User: The target is DNA ligase from Daejeonella sp.

Target sequence: MEGKTFLFTGTLTLFTRDEAEEIVEKNGGRNISGVSKNLNYLVVGEKAGSKLKKAKEIGTITIINEEEFMKLVN

Starting antibody Fv, numbered sequentially along each chain: VH: QVQLVQSGAEVVKPGASVKVSCKASGYAFEYFRLHWVRQAPGQGLEWIGSIFPLSGKANYAQKFQGRATLTVDTSISTAYMELSRLRSDDTAVYYCTRPGLTRGSPMRVWGKGTTVTVSS VL: DIVMTQTPLSLSVTPGQPASISCKSSQSLLENDADLFFSWYLQKPGQSPQSLIYKVSNRASGVPDRFSGSGSGTDFTLKISRVEAEDVGVYYCGQSTPLSATFGSGTKVEIK

The two are predicted to dock like this:
């Protein structure tokens, strides 16, 4: 995760939002507040909406689910 | 393989405390919330509390607030549940459990349980 | 404080016949996407509980398709289309948020 930017959207089922963000920080990543070209990973929980659509439109963002996110730390 | 290995059976007297351990292996211990659930003989499942090892923060069922204490030692991938001021109705099998990697698959990995008998 | 109430408390089923178990929550699980955390568990005799169904209707890995879950709001149902001998045990509904959990009272299923 070192030097990568993350944003969580939708309903997380494995962790609270704070816990997910703490995992990012512990692993050298950075949490950011919006979908932009500065975002490396959008982590999508359940029932995600407009942020997912915006990330797809930008086209440079790697879109992953919670299971894929956990594989980055395992 | 993900495993949760619990400490052995305990027989304790009323008024005492017991501390049950749960050693995890096969996964990154600090990133998965661990839950404690008990089952009295012939009874249903009862949630005691949970702990997020990375932060060390615990949450408790109201019934156990003030009597149960959840802790972790991340250096040995081990969680602990301590229950104080024991009564005969605390006699139960105590389980540790964690969620699975599949989304929305809570409490997928279970320890085999630790029998705690409170006997005068 | 969500209370889960299961009916029936016990169920005796002829092999090959269907079974149905109801779980009612004291609060609607439509709020805050709480139904994402609704699950069913089976505890076979002498074993730790095992996950059957998560997110109301999704079967856990290795669970046969004769098990199905449904429901919304306060009312949830587990159905077994054809009960087999290996299905004997106690079934629990539960809600397991990331932080906490609660379980129903349990339904014992046995073969007659």
């Amino acid at each position: 995760m070192e030097g990568k930017t993350f944003l969580f959207t939708g309903t997380l089922t494995l962790f609270t939002r704070d816990e997910a963000e703490e995992i990012v920080e512990k692993n050298g990543g950075r949490n950011i507040s919006g979908v932009s070209k500065n975002l490396n990973y959008l982590v999508v929980g359940e029932k995600a909406g407009s942020k997912l659509k915006k990330a797809k439109e930008i086209g440079t963002i790697t879109i992953i689910n919670e299971e894929e996110f956990m594989k980055l730390v395992n | 393989q993900v495993q949760l290995v619990q400490s052995g059976a305990e027989v304790v007297k009323p008024g005492a405390s017991v501390k049950v351990s749960c050693k995890a292996s096969g996964y990154a211990f600090e990133y998965f919330r661990l839950h404690w659930v008990r089952q009295a003989p012939g009874q249903g499942l009862e949630w005691i509390g949970s702990i997020f090892p990375l932060s060390g923060k615990a949450n408790y069922a109201q019934k156990f607030q003030g009597r149960a204490t959840l802790t972790v030692d991340t250096s040995i991938s081990t969680a602990y549940m301590e229950l104080s001021r024991l009564r005969s109705d605390d006699t139960a099998v105590y389980y540790c459990t964690r969620p699975g990697l599949t989304r929305g698959s809570p409490m997928r990995v279970w320890g085999k349980g630790t029998t705690v008998t409170v006997s005068s | 404080d969500i209370v889960m109430t299961q009916t029936p408390l016990s169920l005796s089923v002829t092999p090959g016949q269907p079974a149905s178990i109801s779980c009612k929550s004291s609060q609607s699980l439509l709020e805050n996407d709480a139904d994402l955390f609704f699950s069913w568990y089976l505890q076979k005799p002498g074993q730790s509980p095992q996950s059957l169904i998560y997110k109301v209707s999704n079967r856990a890995s290795g669970v046969p398709d004769r098990f199905s879950g449904s429901g919304s709001g306060t009312d949830f149902t587990l159905k077994i289309s054809r009960v087999e001998a290996e299905d004997v045990g106690v079934y629990y509904c539960g809600q397991s948020t990331p932080l906490s959990a609660t379980f129903g009272s349990g339904t014992k299923v046995e073969i007659k």

All structures and binding effects here are computed rather than measured.

Heavy-chain R103 forms a salt bridge with target E46, and light-chain F37 rests against target T13. How do you rate heavy-chain R103Y with light-chain F37K?

Reply: Harmful, the predictions suggest. Y103 meets target T13 and E46, but K37 finds no steady partner. Both salt bridges to E46 vanish, including one from light-chain K55, which may contribute. The start remains the running best.

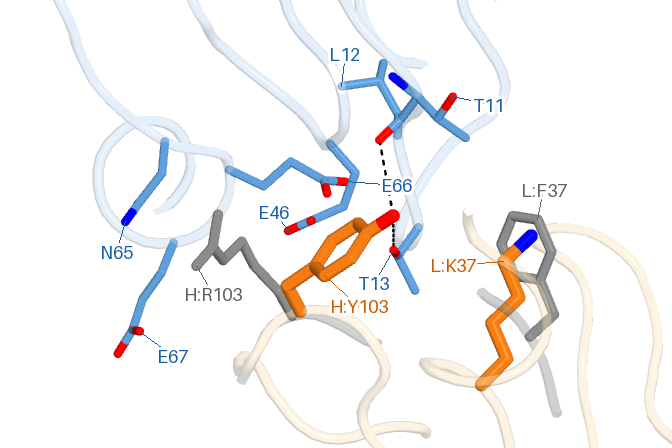
Heavy-chain R103Y and light-chain F37K near target T13 and E46, with old side chains gray, new ones orange and target residues blue. In every panel, a dashed line is a polar contact in that particular model; the description keeps to bonds found in a majority of the models.

User: Would heavy-chain R103P alone, replacing that same salt-bridging arginine, be an upgrade?

Reply: Yes, a predicted upgrade, and the new running best. The proline only grazes target T13 and E46, while light-chain P98 gains contact with T13. Proline may stiffen CDR-H3 in a useful shape.

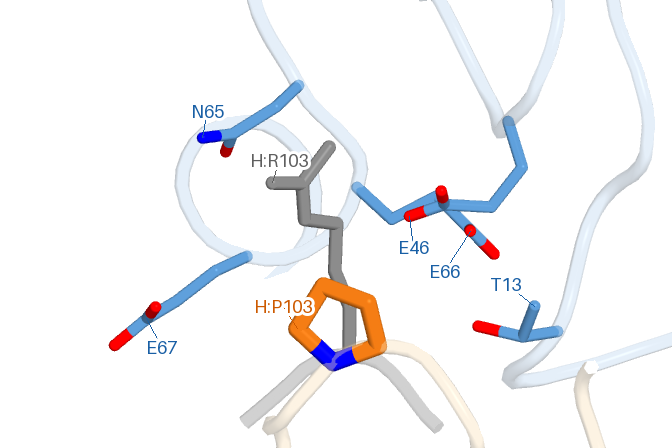
Heavy-chain R103P near target T13, E46 and E66.

User: Heavy-chain Y31 contacts target I23, N27 and V73, heavy-chain L101 meets target E67 and M70, and light-chain D35 brushes target K47. Does heavy-chain Y31N/L101M with light-chain D35L leave binding intact?

Reply: Yes, and predicted binding improves, so all three carry forward. N31 keeps target I23 and V73 and hydrogen-bonds to the V73 backbone. M101 lies against target M70, K71 and N74, heavy-chain F32 gains target V73 and N74, and L35 has no stable contact. A closer fit around the target's C-terminal end may explain the joint gain.

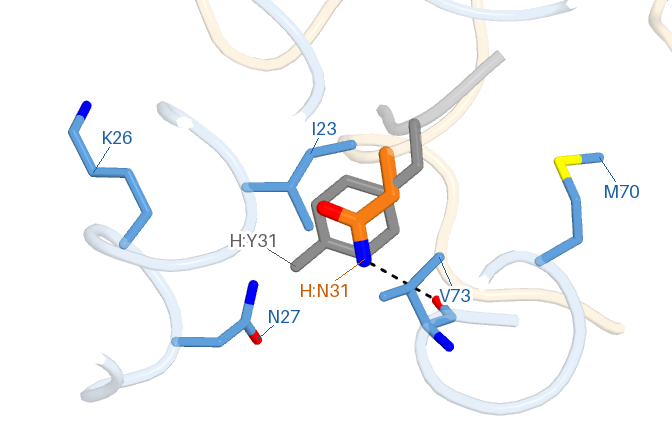
Heavy-chain Y31N near target I23, N27 and V73.

User: Heavy-chain S55 grazes target E22, while S105 and P106 graze target L14. With S55G/S105A/P106Y, does the binder hold on any differently?

Reply: Yes, it is predicted to hold less well than the running best. G55 and Y106 make only glancing contacts, and A105 has none that lasts. The contacts do not explain the drop.

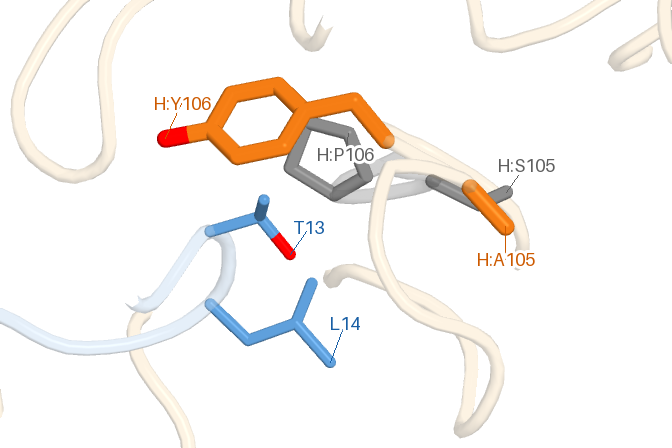
Heavy-chain S105A/P106Y near target T13 and L14.

User: Heavy-chain F52 covers target E19 and I23, and heavy-chain L54 covers target E22, I23 and K26. Light-chain D33 hydrogen-bonds to target T11 and pairs with target K47. Rate heavy-chain F52L/L54V with light-chain D33S.

Reply: Predicted to be harmful, so it is dropped. L52 keeps only target E19, V54 only target K26, and S33 neither partner. Uncovering the target's hydrophobic I23 is one plausible cost.

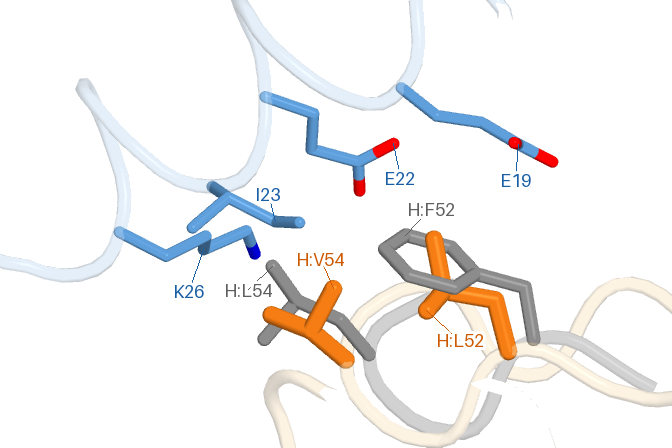
Heavy-chain F52L/L54V near target E19, I23 and K26.

User: Heavy-chain N31 touches target I23 and V73, and light-chain D33 still holds target T11 and K47. Would N31S with D33T be an upgrade?

Reply: No, a predicted downgrade. S31 retains just target I23, and T33 makes no steady contact. Lost polar bonds on either chain could be responsible.

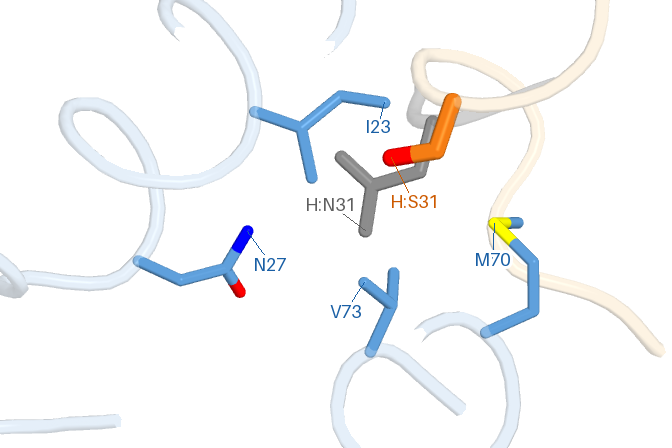
Heavy-chain N31S near target I23 and V73.

User: Heavy-chain T102 brushes target L14, and light-chain S96 has no stable contact. Does T102V with S96A leave binding intact?

Reply: Yes, and modelled binding improves, making this the running best. V102 lightly touches target L14, E67 and M70, while A96 stays off the target. Valine may suit these partly nonpolar surroundings, but the contacts explain little.

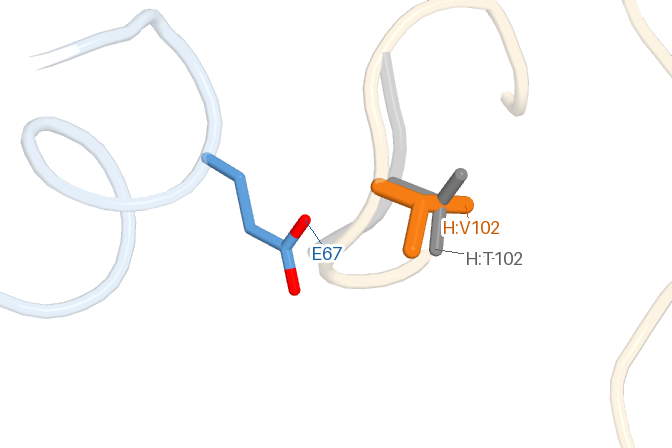
Heavy-chain T102V near target E67.

User: Heavy-chain S105 grazes target L14. Light-chain L36 sits against target T11, T13 and E46, and light-chain K55 salt-bridges to E46. Does heavy-chain S105L with light-chain L36Y/K55R change the hold?

Reply: Yes, it is predicted to hold better, and all three are kept. R55 preserves the bridge, L105 still grazes target L14, and Y36 has no steady contact. Heavy-chain P103 gains target T13 and M70, and light-chain L35 takes over target T11 from light-chain D33. The benefit may come from this resettling.

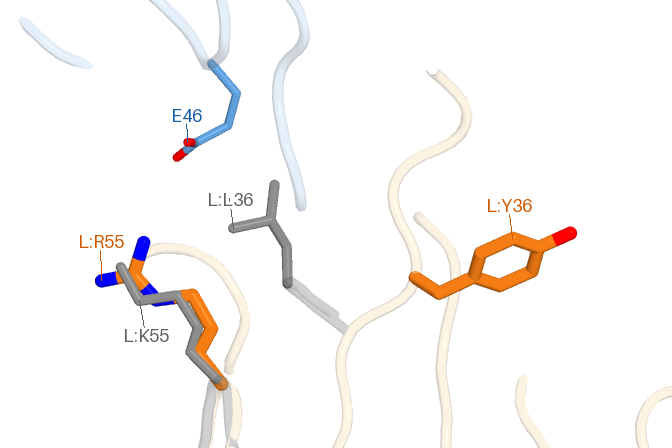
Light-chain L36Y/K55R near target E46, with the old binder laid onto the new pose.

User: Heavy-chain P103 now nestles among target T13, E66, E67 and M70. Light-chain F37 rests on that T13, and light-chain T97 brushes it. Rate heavy-chain P103L with light-chain F37M/T97V.

Reply: Expected to be harmful. L103 hydrogen-bonds through its backbone to target E67 but loses target T13 and M70. M37 keeps its contact, and V97 does not. Proline's compact ring may simply fit better.

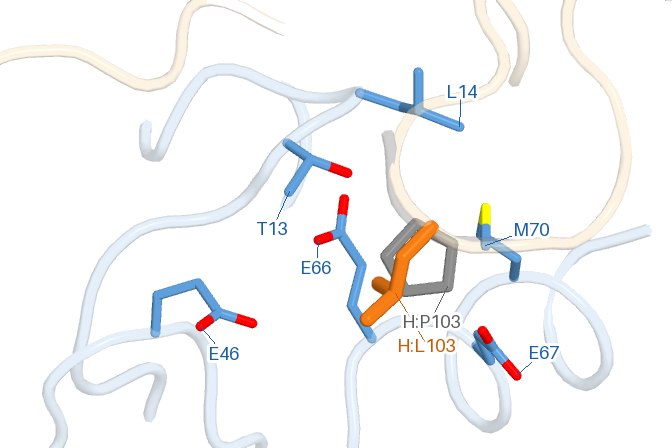
Heavy-chain P103L near target T13, E66, E67 and M70.

User: On the heavy chain, F32 contacts target F15, M70, V73 and N74, R33 salt-bridges to target E19, and V102 skims target L14, E67 and M70. Would F32L/R33Y/V102F be an upgrade?

Reply: No, a large predicted downgrade. L32 keeps only target M70, Y33 meets target F15 and hydrogen-bonds to E19, and F102 leans on target E67. Reduced hydrophobic packing and the lost charge pair are likely costs.

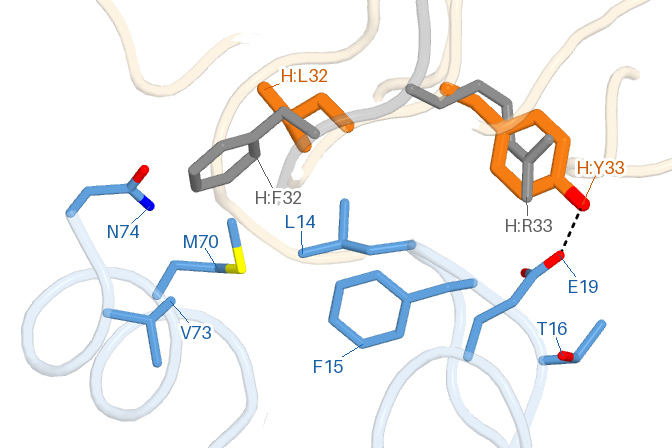
Heavy-chain F32L/R33Y near target F15, E19 and M70.

User: Heavy-chain L54 covers target E22, I23 and K26, M101 covers target M70, K71 and N74, and L105 grazes target L14. Does heavy-chain L54Q/M101S/L105P leave binding intact?

Reply: No, it severely impairs predicted binding. The complex cannot be placed reliably, so new contacts are unknown. Making two hydrophobic contact residues polar may be the cause, or proline may distort the loop.

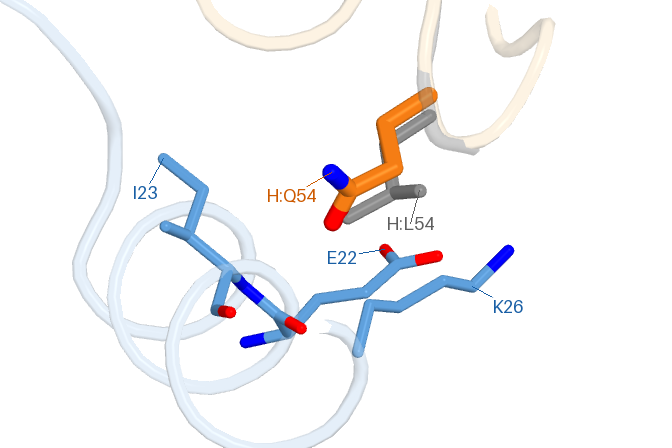
Heavy-chain L54Q with target E22, I23 and K26.

User: Heavy-chain P99 rests against target L14. Does P99G change the hold?

Reply: Yes, the predicted hold is far weaker. G99 loses that contact, and new light-chain contacts do not compensate. This lone mutation suggests the proline matters, probably for both packing and CDR-H3 rigidity.

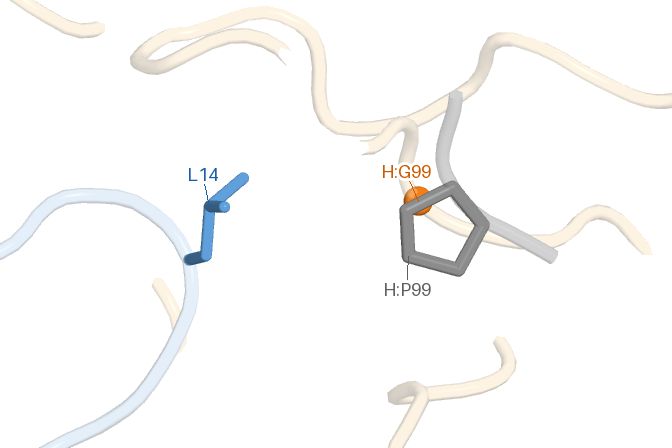
Heavy-chain P99G near target L14.

User: On the heavy chain, R33 pairs with target E19, the G104 backbone hydrogen-bonds to target T13, and L105 brushes target L14. Rate R33N/G104H/L105M.

Reply: Very harmful, by prediction. N33 hydrogen-bonds to target E19, H104 keeps the backbone bond and adds a hydrogen bond to target E46, and M105 stays peripheral. Losing the salt bridge may outweigh the additions, or histidine may strain a position suited to glycine.

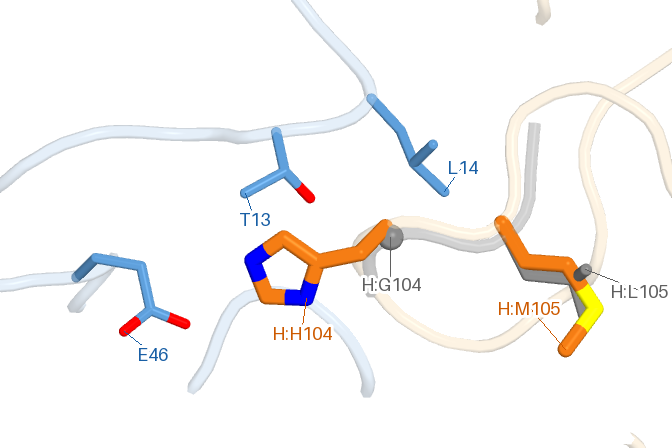
Heavy-chain G104H/L105M near target T13, L14 and E46.

User: Heavy-chain A28 touches target N74, F32 touches target F15, M70, V73 and N74, and F52 touches target F15, E19 and I23. Would heavy-chain A28D/F32D/F52M be an upgrade?

Reply: No, a steep predicted downgrade, with no trustworthy bound arrangement. Putting aspartate against a largely hydrophobic patch is a likely problem, though that mutation is not isolated.

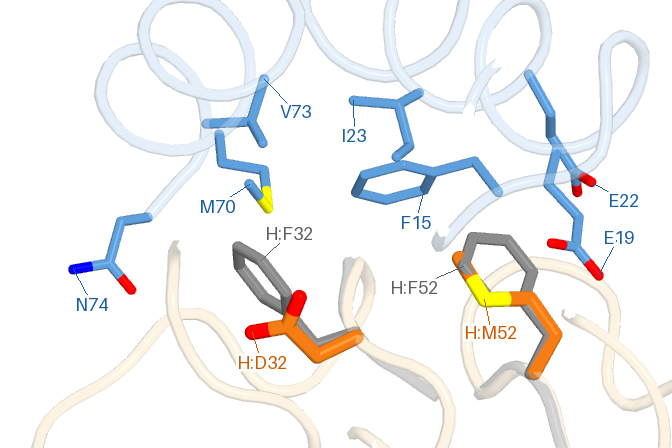
Heavy-chain F32D/F52M laid onto the earlier design's pose, near target F15, I23 and M70.

User: Heavy-chain M101 lies along target M70, K71 and N74, while heavy-chain V102 and L105 make light contacts around target L14. Does reverting them with M101L/V102T/L105S leave binding intact?

Reply: No, predicted binding falls sharply. L101 misses target K71, T102 and S105 remain marginal, and heavy-chain P103 loses target T13 and M70. Together, the replaced residues may help seat CDR-H3.

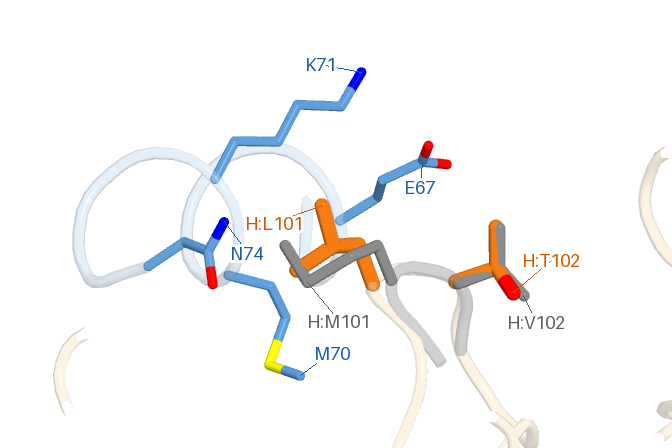
Heavy-chain M101L/V102T near target E67, M70, K71 and N74.

User: Heavy-chain N31 meets target I23 and bonds to the V73 backbone, heavy-chain L105 skims target L14, and light-chain P98 touches target T13. Does heavy-chain N31H/L105I with light-chain P98V change the hold?

Reply: Yes, the computed hold is much weaker. H31 hydrogen-bonds to target N27 and N74 instead, I105 loses touch, and V98 adds target F15. Heavy-chain F32 loses target F15, V73 and N74, perhaps displaced by its bulkier neighbor.

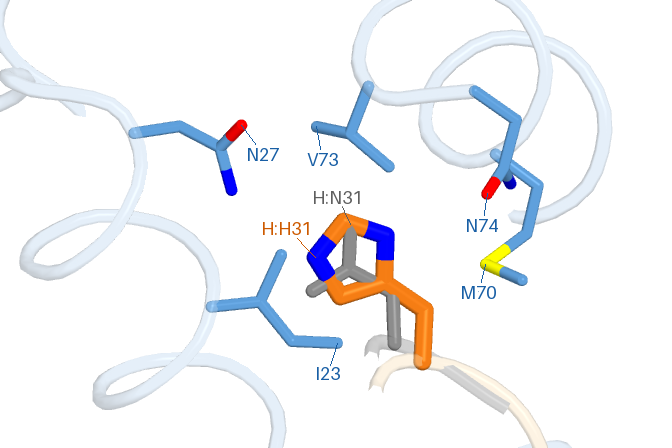
Heavy-chain N31H near target N27, V73 and N74.

User: Heavy-chain L54 spans target E22, I23 and K26. Rate L54F.

Reply: Strongly harmful in the predictions. F54 keeps target E22 and K26 but loses I23, and heavy-chain F52 loses target F15. A new salt bridge from heavy-chain E30 to target K26 does not compensate. The ring probably fits this helix less well than leucine.

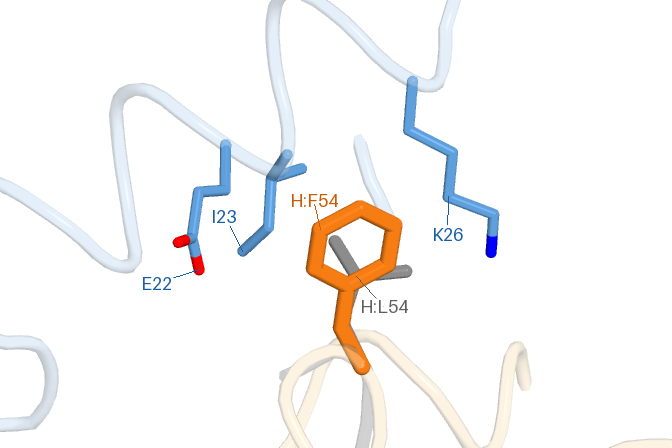
Heavy-chain L54F near target E22, I23 and K26.

User: Which design is best overall, and what does this target want?

Reply: The best carries heavy-chain Y31N/L101M/T102V/R103P/S105L and light-chain D35L/L36Y/K55R/S96A. It is predicted to bind far better than the start, with a confidently modelled interface.

Its sequence: VH: QVQLVQSGAEVVKPGASVKVSCKASGYAFENFRLHWVRQAPGQGLEWIGSIFPLSGKANYAQKFQGRATLTVDTSISTAYMELSRLRSDDTAVYYCTRPGMVPGLPMRVWGKGTTVTVSS VL: DIVMTQTPLSLSVTPGQPASISCKSSQSLLENDALYFFSWYLQKPGQSPQSLIYRVSNRASGVPDRFSGSGSGTDFTLKISRVEAEDVGVYYCGQATPLSATFGSGTKVEIK

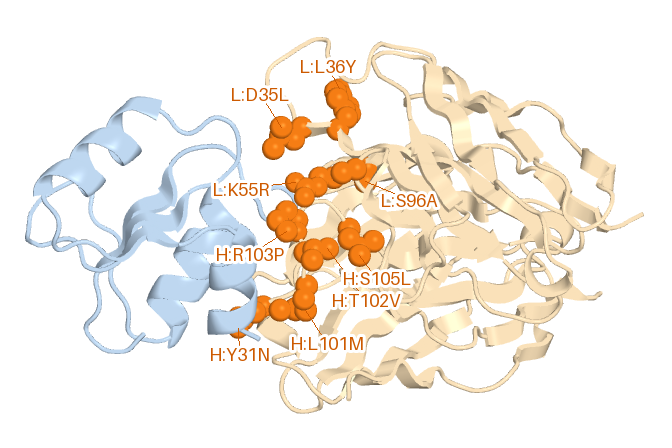
The final complex, with the target pale blue, the binder pale orange and side chains that differ from the start as orange spheres.

The predictions favor a closely fitted, largely hydrophobic interface led by the heavy chain. Single mutations give the clearest evidence: heavy-chain proline at 99 against target L14, proline at 103 between target T13 and M70, and leucine at 54 against target I23.

Combined mutations point, less directly, to heavy-chain phenylalanines at 32 and 52 around target F15, methionine at 101 along target M70 and K71, asparagine at 31 for the target V73 backbone, and arginine at 33 opposite target E19. In the favored design, the heavy-chain G104 backbone and light-chain F37 also engage target T13, and a positive charge at light-chain 55 pairs with target E46.

The predictions disfavor shrinking the main hydrophobic side chains or making them polar, placing phenylalanine at heavy-chain 54, and replacing the CDR-H3 prolines. Extra hydrogen bonds or salt bridges are not expected to make up for disturbed central packing.